The target is a 4Fe-4S single cluster domain-containing protein from Clostridium perfringens.

Target sequence: MEIDRIIFPINTLGLGDRVGIWTVGCPRRCFNCSNPELQQSNINSNINILNIIAALVPHKDKIQGVTLTGGDPFFQKEELSKLLSQIYENITKDIIVFTGYRLEELIEKNDKYINNSLDKISVLIDGEYREELNDGVGIRGSSNQRICVLNKEYYEVYKDAHLWERKVQNVFYRNNSMHIGIPIKYDNSDRL

Starting minibinder sequence: MSEDKTIEELAEELLEEVVEGIELLGPNFFYPHEVEMADGRTIQFFLRKVGDEIEVTAVDVDTEETAAIFRLRREGSSLKFRRIQ

Every structure and every effect on binding described here is a computational prediction, not a measurement.

## Mutant 1: N28R

The binder's N28 sits in a loop, where it rests against the target's D4, hydrogen-bonds to that residue's backbone and pairs backbone to backbone with I6. Replacing it with arginine is predicted to be neutral.

R28 keeps these contacts and adds a salt bridge with D4. An exposed ion pair may gain little over interacting with water, which could explain the lack of benefit. The starting design remains the parent sequence.

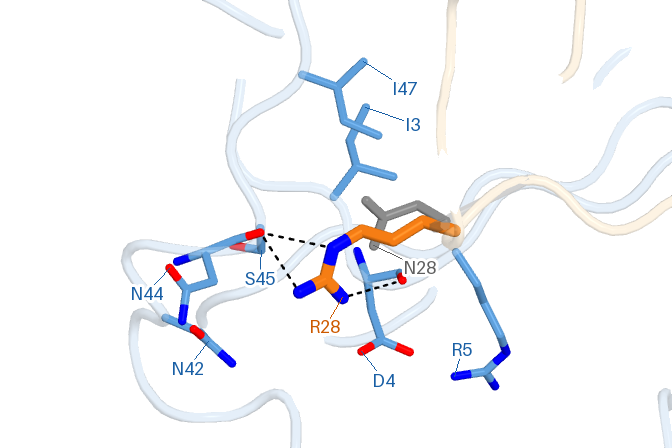
N28R near the target's D4, R5 and I47, with the old side chain in gray, the new one in orange and target residues in blue. The close-ups each come from a single predicted structure, whose polar contacts are dashed; the text goes by what most predictions agree on, which may be fewer bonds.

## Mutant 2: L25W

L25, on the binder's first helix, lies against N51, I52 and A55 of a target helix. With tryptophan here, the modelled interaction gets weaker.

W25 only grazes the target's I6, F8, A55 and H59. The large, rigid ring probably cannot settle where leucine fits, and the substitution is dropped.

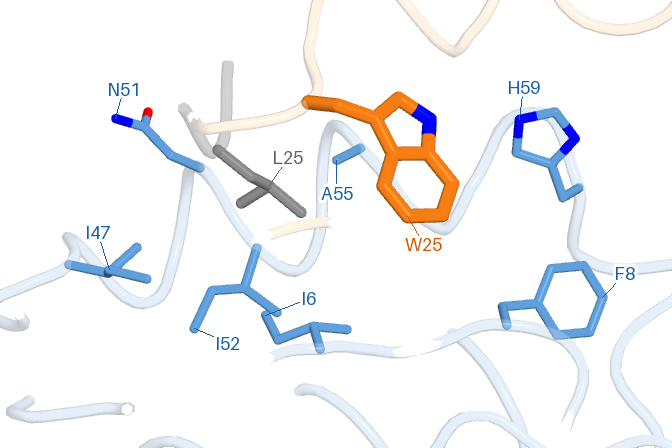
L25W with the target's I6, F8, N51, I52, A55 and H59.

## Mutant 3: N28E + Q44L

N28 contacts the target's D4 and I6, while Q44, on the binder's second strand, touches the target's V171 and hydrogen-bonds to the backbone of N170 and F172. Computed binding goes down sharply when both are replaced.

The mutant has no reliable modelled placement on the target, so its contacts cannot be read. Glutamate could be repelled by D4, and leucine cannot make side-chain hydrogen bonds, but neither can be singled out. The parent sequence stays.

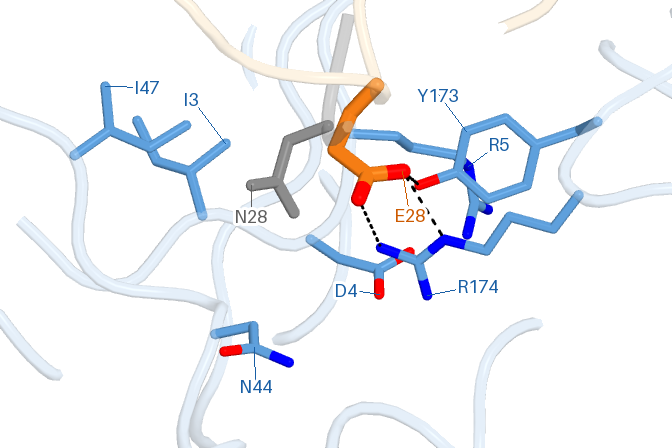
N28E with nearby target residues, including D4, R5 and I47.

## Mutant 4: G21E + Q44A

G21, on the binder's first helix, only brushes the target's A55, and Q44 bonds to the target backbone at N170 and F172. The modelled interface is essentially unchanged by this pair.

E21 reaches the target's A55 and H59 and hydrogen-bonds to the histidine. A44 retains just a faint contact with F172, and the salt bridge from the binder's E17 to the target's K62 disappears. Gains and losses may cancel, or these contacts may matter little. Neither substitution is kept.

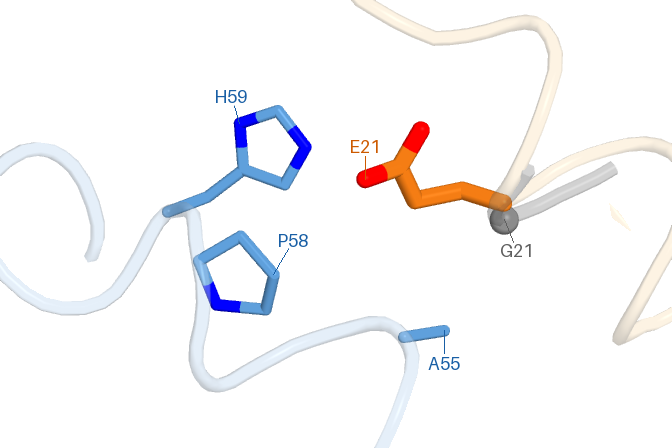
G21E with the target's A55, P58 and H59.

## Mutant 5: G21S + Q44R

The same two binder positions change again: the glycine near the target's A55 and the glutamine beside N170, V171 and F172. This combination is expected to reduce affinity.

S21 hydrogen-bonds to the target's H59 and the backbone of A55, but R44 hardly reaches N170 and F172. The binder's V59 and E64 lose contact with F172, although its F46 gains it. The long arginine may disturb this patch in a way alanine does not, but the two substitutions cannot be separated, and both are discarded.

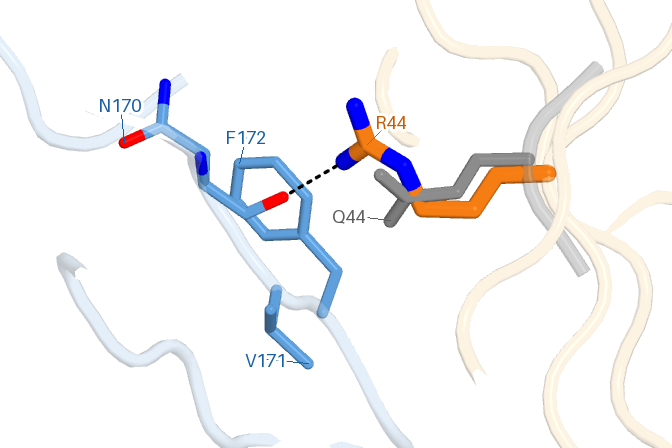
Q44R with the target's N170, V171 and F172.

## Mutant 6: E53D + A67V

E53 and A67, on the binder's third and fourth strands, make no consistent contact with the target. Computed binding holds steady after the substitutions.

Neither new side chain engages the target, which probably accounts for the result. A hydrogen bond appears between the binder's T66 and the backbone of the target's R174, without evident benefit. The parent sequence is retained.

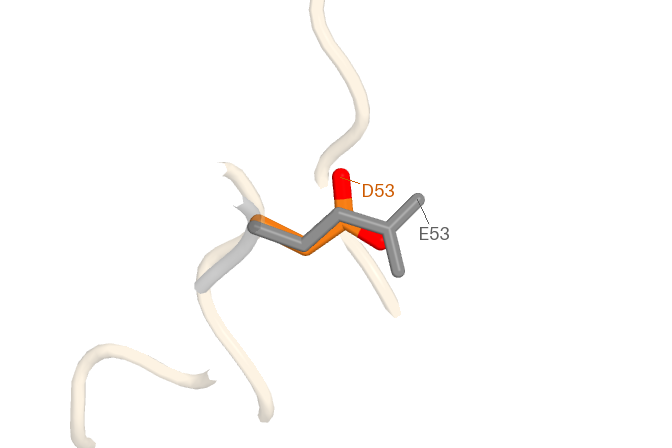
E53D, with no target residue close enough to be drawn.

## Mutant 7: Y31D + E55M

Y31, on the binder's first strand, leans against the target's F8, and E55, on the third, forms a salt bridge with the target's R174. The pair is predicted to be strongly deleterious.

D31 makes only glancing contact with F8 and P9, and M55 has no lasting partner. The binder's P32 also loses the target's P9, and its I69 loses R174. Placing a charge beside the nonpolar F8 is plausibly costly, but the missing salt bridge could contribute too. The mutant is set aside.

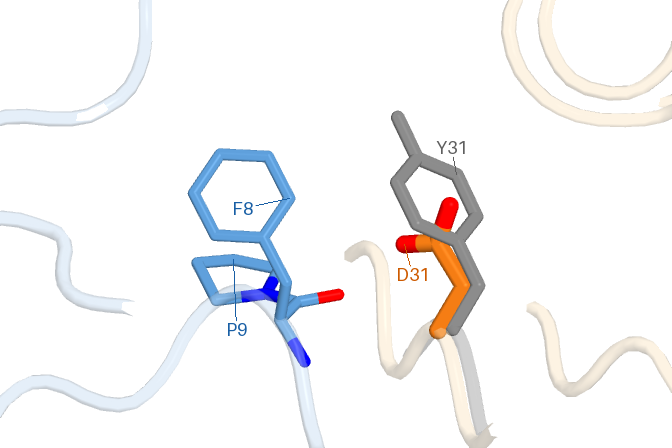
Y31D with the target's F8 and P9.

## Mutant 8: F29Y + Y31D

F29 and Y31 lie on the binder's first strand, against the target's I6 and F8 respectively. With both replaced, the modelled interface deteriorates severely.

Y29 keeps I6 and also reaches F8, whereas D31 again scarcely meets F8 and P9, and the binder's P32 again loses P9. Two large drops now share Y31D, making it the likely cause, though it is not tested alone. Neither change is carried forward.

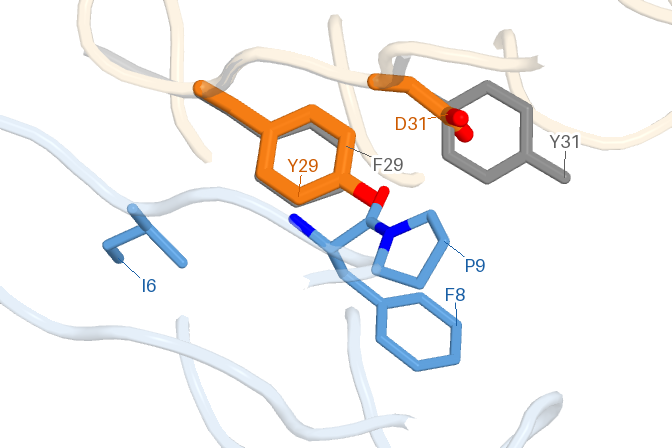
F29Y + Y31D with the target's I6, F8 and P9.

## Mutant 9: F46L

The binder's F46, on its second strand, sits against the target's V171 and Y173. Leucine in its place is expected to enhance affinity.

L46 holds both partners, and the binder's P32 gains contact with the target's F8. A smaller, more flexible hydrophobic side chain may let the neighboring strand settle more snugly against the target. This mutant becomes the parent sequence.

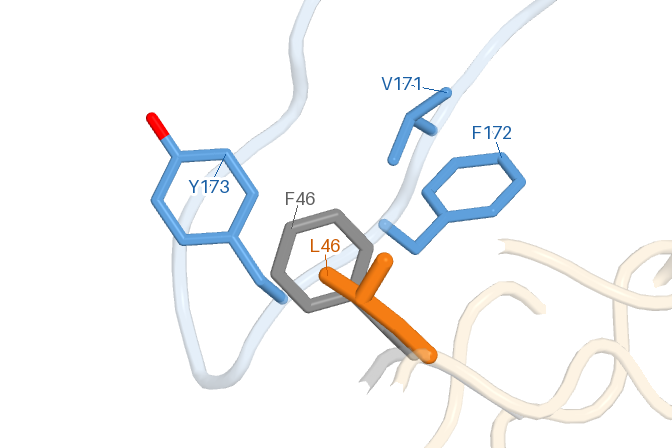
F46L with the target's V171, F172 and Y173.

## Mutant 10: E64K + T66V

In a binder loop, E64 rests on the target's F172 and T66 lightly touches the target's R174. The substitutions leave the modelled interaction about as strong as before.

K64 still meets F172, and V66 makes fuller contact with R174. Tolerance of a charge reversal suggests that position 64 meets the ring through its carbon chain rather than its charged tip. The parent sequence keeps only F46L.

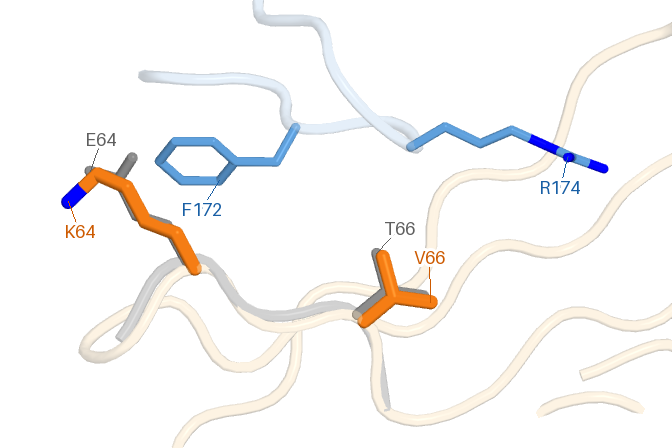
E64K + T66V with the target's F172 and R174.

## Mutant 11: L25F

In the current parent sequence, L25 nestles among the target's I6, I52 and A55. Phenylalanine here sends computed binding down steeply.

F25 retains all three partners and adds L56, while the binder's N28 shifts from the target's D4 toward I47. The contacts alone do not explain so large a drop. Taken with L25W, it suggests that the site suits a branched aliphatic side chain better than an aromatic ring. L25 stays.

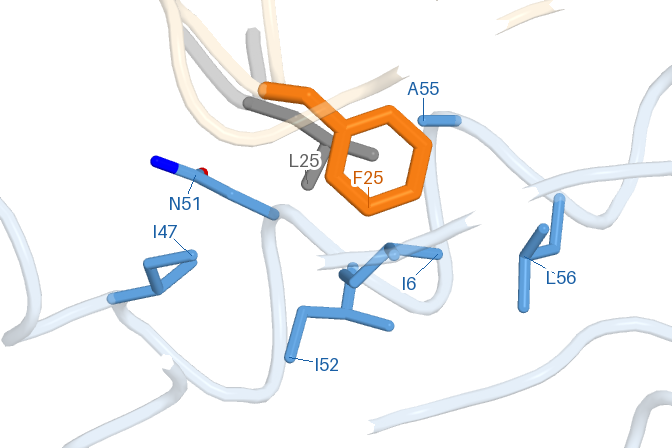
L25F with the target's I6, I52, A55 and L56.

## Mutant 12: Y31M + V59Y

The binder's Y31 lies against the target's F8, and its V59, on the third strand, against F172. Together the substitutions are predicted to be deleterious.

Y59 keeps F172, but M31 only skims the target's F8 and H59. The binder's F29 and P32 lose F8, and its L25 loses I6. This loosening suggests that methionine supports the region less well than tyrosine, although V59Y may share responsibility. Both are dropped.

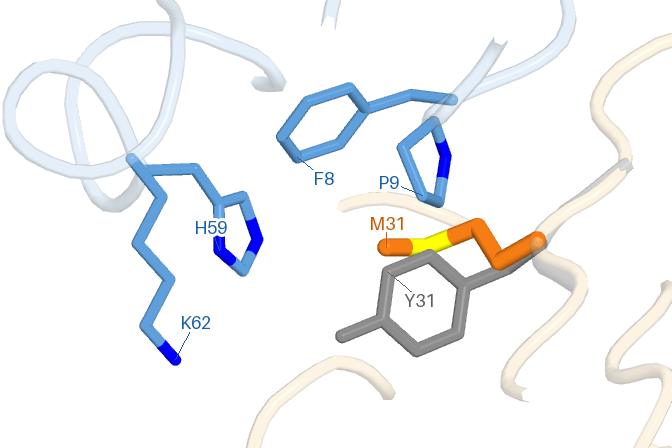
Y31M with the target's F8, P9, H59 and K62.

## Mutant 13: V61P + R71H

V61, in a binder loop, touches the target's F172, and R71, on the fourth strand, sits near the target's similarly charged R174. No appreciable change in affinity is expected from this pair.

P61 preserves the nonpolar contact, and H71 is only just within reach of R174. Any repulsion between the arginines was probably mild, since removing it brings no evident gain. The parent sequence is unchanged.

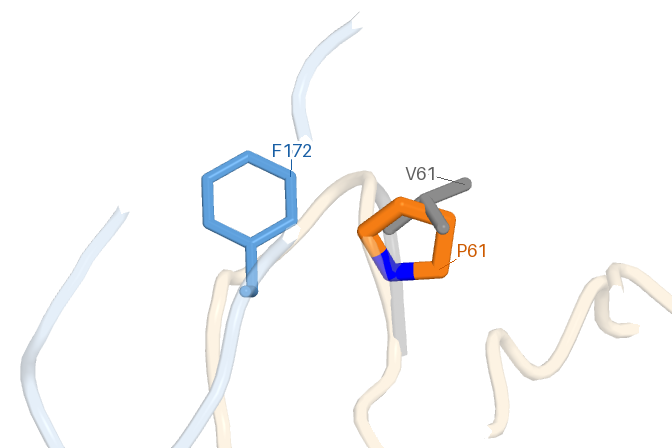
V61P with the target's F172.

## Mutant 14: E17Y

E17, on the binder's first helix, forms a salt bridge with the target's K62. Tyrosine at this position is predicted to be neutral.

Y17 instead lies against the target's H59 and hydrogen-bonds to it, while the binder's P32 loses F8. The new interaction may roughly replace the old one. E17 is retained.

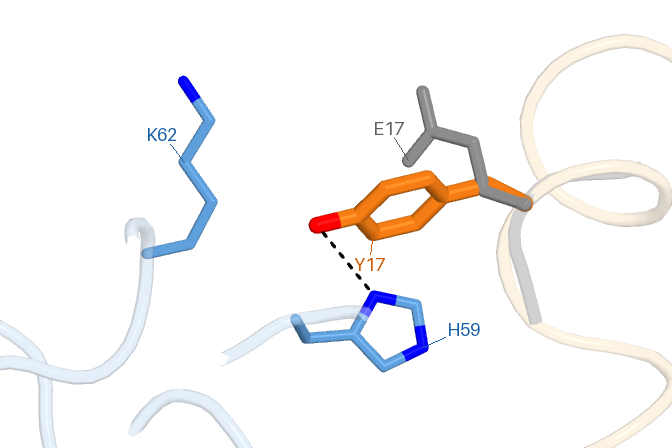
E17Y with the target's H59 and K62.

## Mutant 15: E64N

The binder's loop residue E64 lies alongside the target's F172. Computed binding stays level when it becomes asparagine.

The shorter N64 keeps only a marginal contact with the ring. Together with the earlier lysine, this suggests that position 64 contributes little, and the substitution is not adopted.

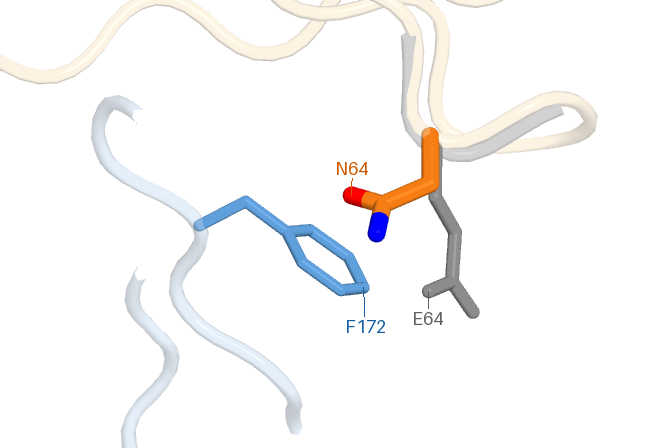
E64N with the target's F172.

## Mutant 16: N28Q + H33Q

In the parent sequence, N28 touches the target's D4, hydrogen-bonds to the backbone of I3 and D4, and pairs with I6. H33, on the binder's first strand, has no regular target contact. With glutamine at both positions, the modelled interaction gets stronger.

Q28 keeps D4 and the backbone pairing with I6. It gives up the bonds to I3 and D4 for one to the backbone of the target's S45, and also meets I47. Q33 lightly touches the target's F8 and P9. The extra reach of Q28 is a plausible explanation, but neither substitution is isolated. Both join F46L in the parent sequence.

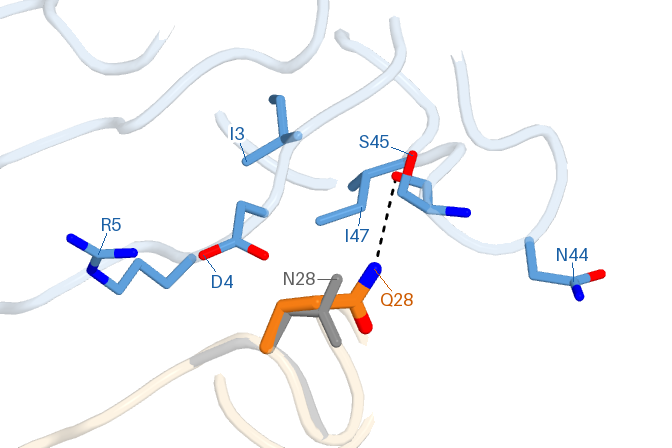
N28Q with the target's I3, D4, S45 and I47.

## Mutant 17: E17Y + Y31F

The binder's E17 now has a backbone hydrogen bond with the target's H59 as well as its salt bridge with K62, and Y31 rests on the target's F8. This combination is expected to reduce affinity greatly.

Y17 lies against H59 without either polar interaction. F31 contacts the target's F8, A55 and L56, while the binder's P32 loses P9 and its V61 loses F172. E17Y alone was neutral in an earlier parent sequence, so suspicion falls on Y31F: without its hydroxyl, the ring may sit differently and shift the binder. A joint effect remains possible, and neither substitution is kept.

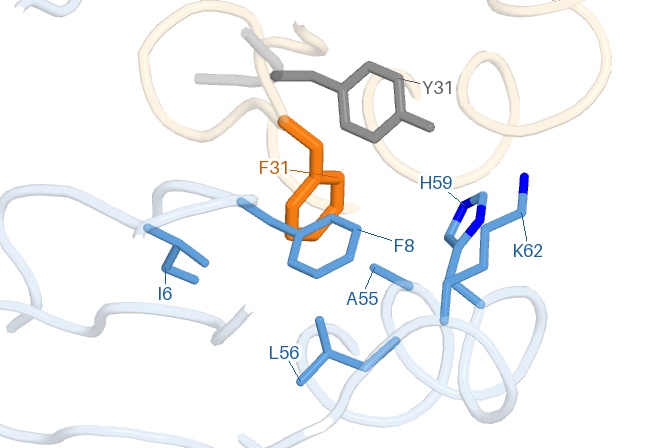
Y31F with the target's F8, A55, L56 and H59.

## The final design

The best design overall is mutant 16, carrying N28Q + H33Q + F46L. Its interface is confidently modelled, and its predicted binding is far stronger than that of the starting design.

Final sequence: MSEDKTIEELAEELLEEVVEGIELLGPQFFYPQEVEMADGRTIQFLLRKVGDEIEVTAVDVDTEETAAIFRLRREGSSLKFRRIQ

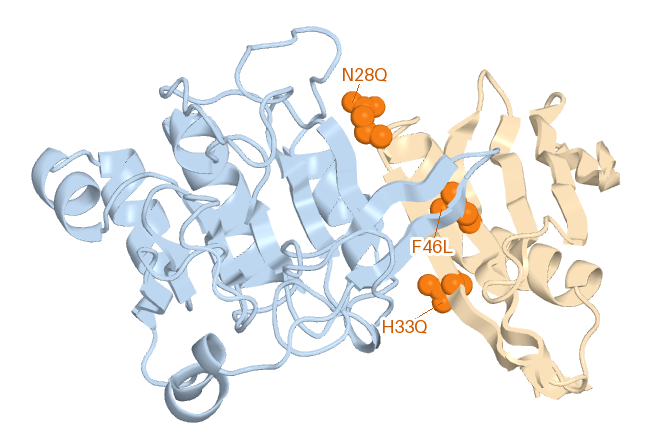
The final complex, with the target in pale blue, the binder in pale orange and the side chains that differ from the start as orange spheres.

The predictions favor a binder whose residues 28 to 32 run along the target's D4 to P9, with backbone hydrogen bonds to I6 and F8 and with F29, F30, Y31 and P32 supplying nonpolar contacts. Tyrosine appears preferred at 31, since every mutant replacing it has weaker computed binding, though each also carries a second substitution. Glutamine is favored at 28, at least alongside Q33, and an acidic residue there, close to the target's D4, is suspect.

On either side of this strand, the predictions favor leucine: at binder position 25 against the target's I6, I52 and A55, and at 46 against V171 and Y173. Binder positions 17, 61 and 64 look more tolerant, and extra polar contacts bring no automatic gain. The main things to avoid are aromatic rings at 25, replacement of Y31, especially by aspartate, and, more tentatively, arginine or leucine at 44.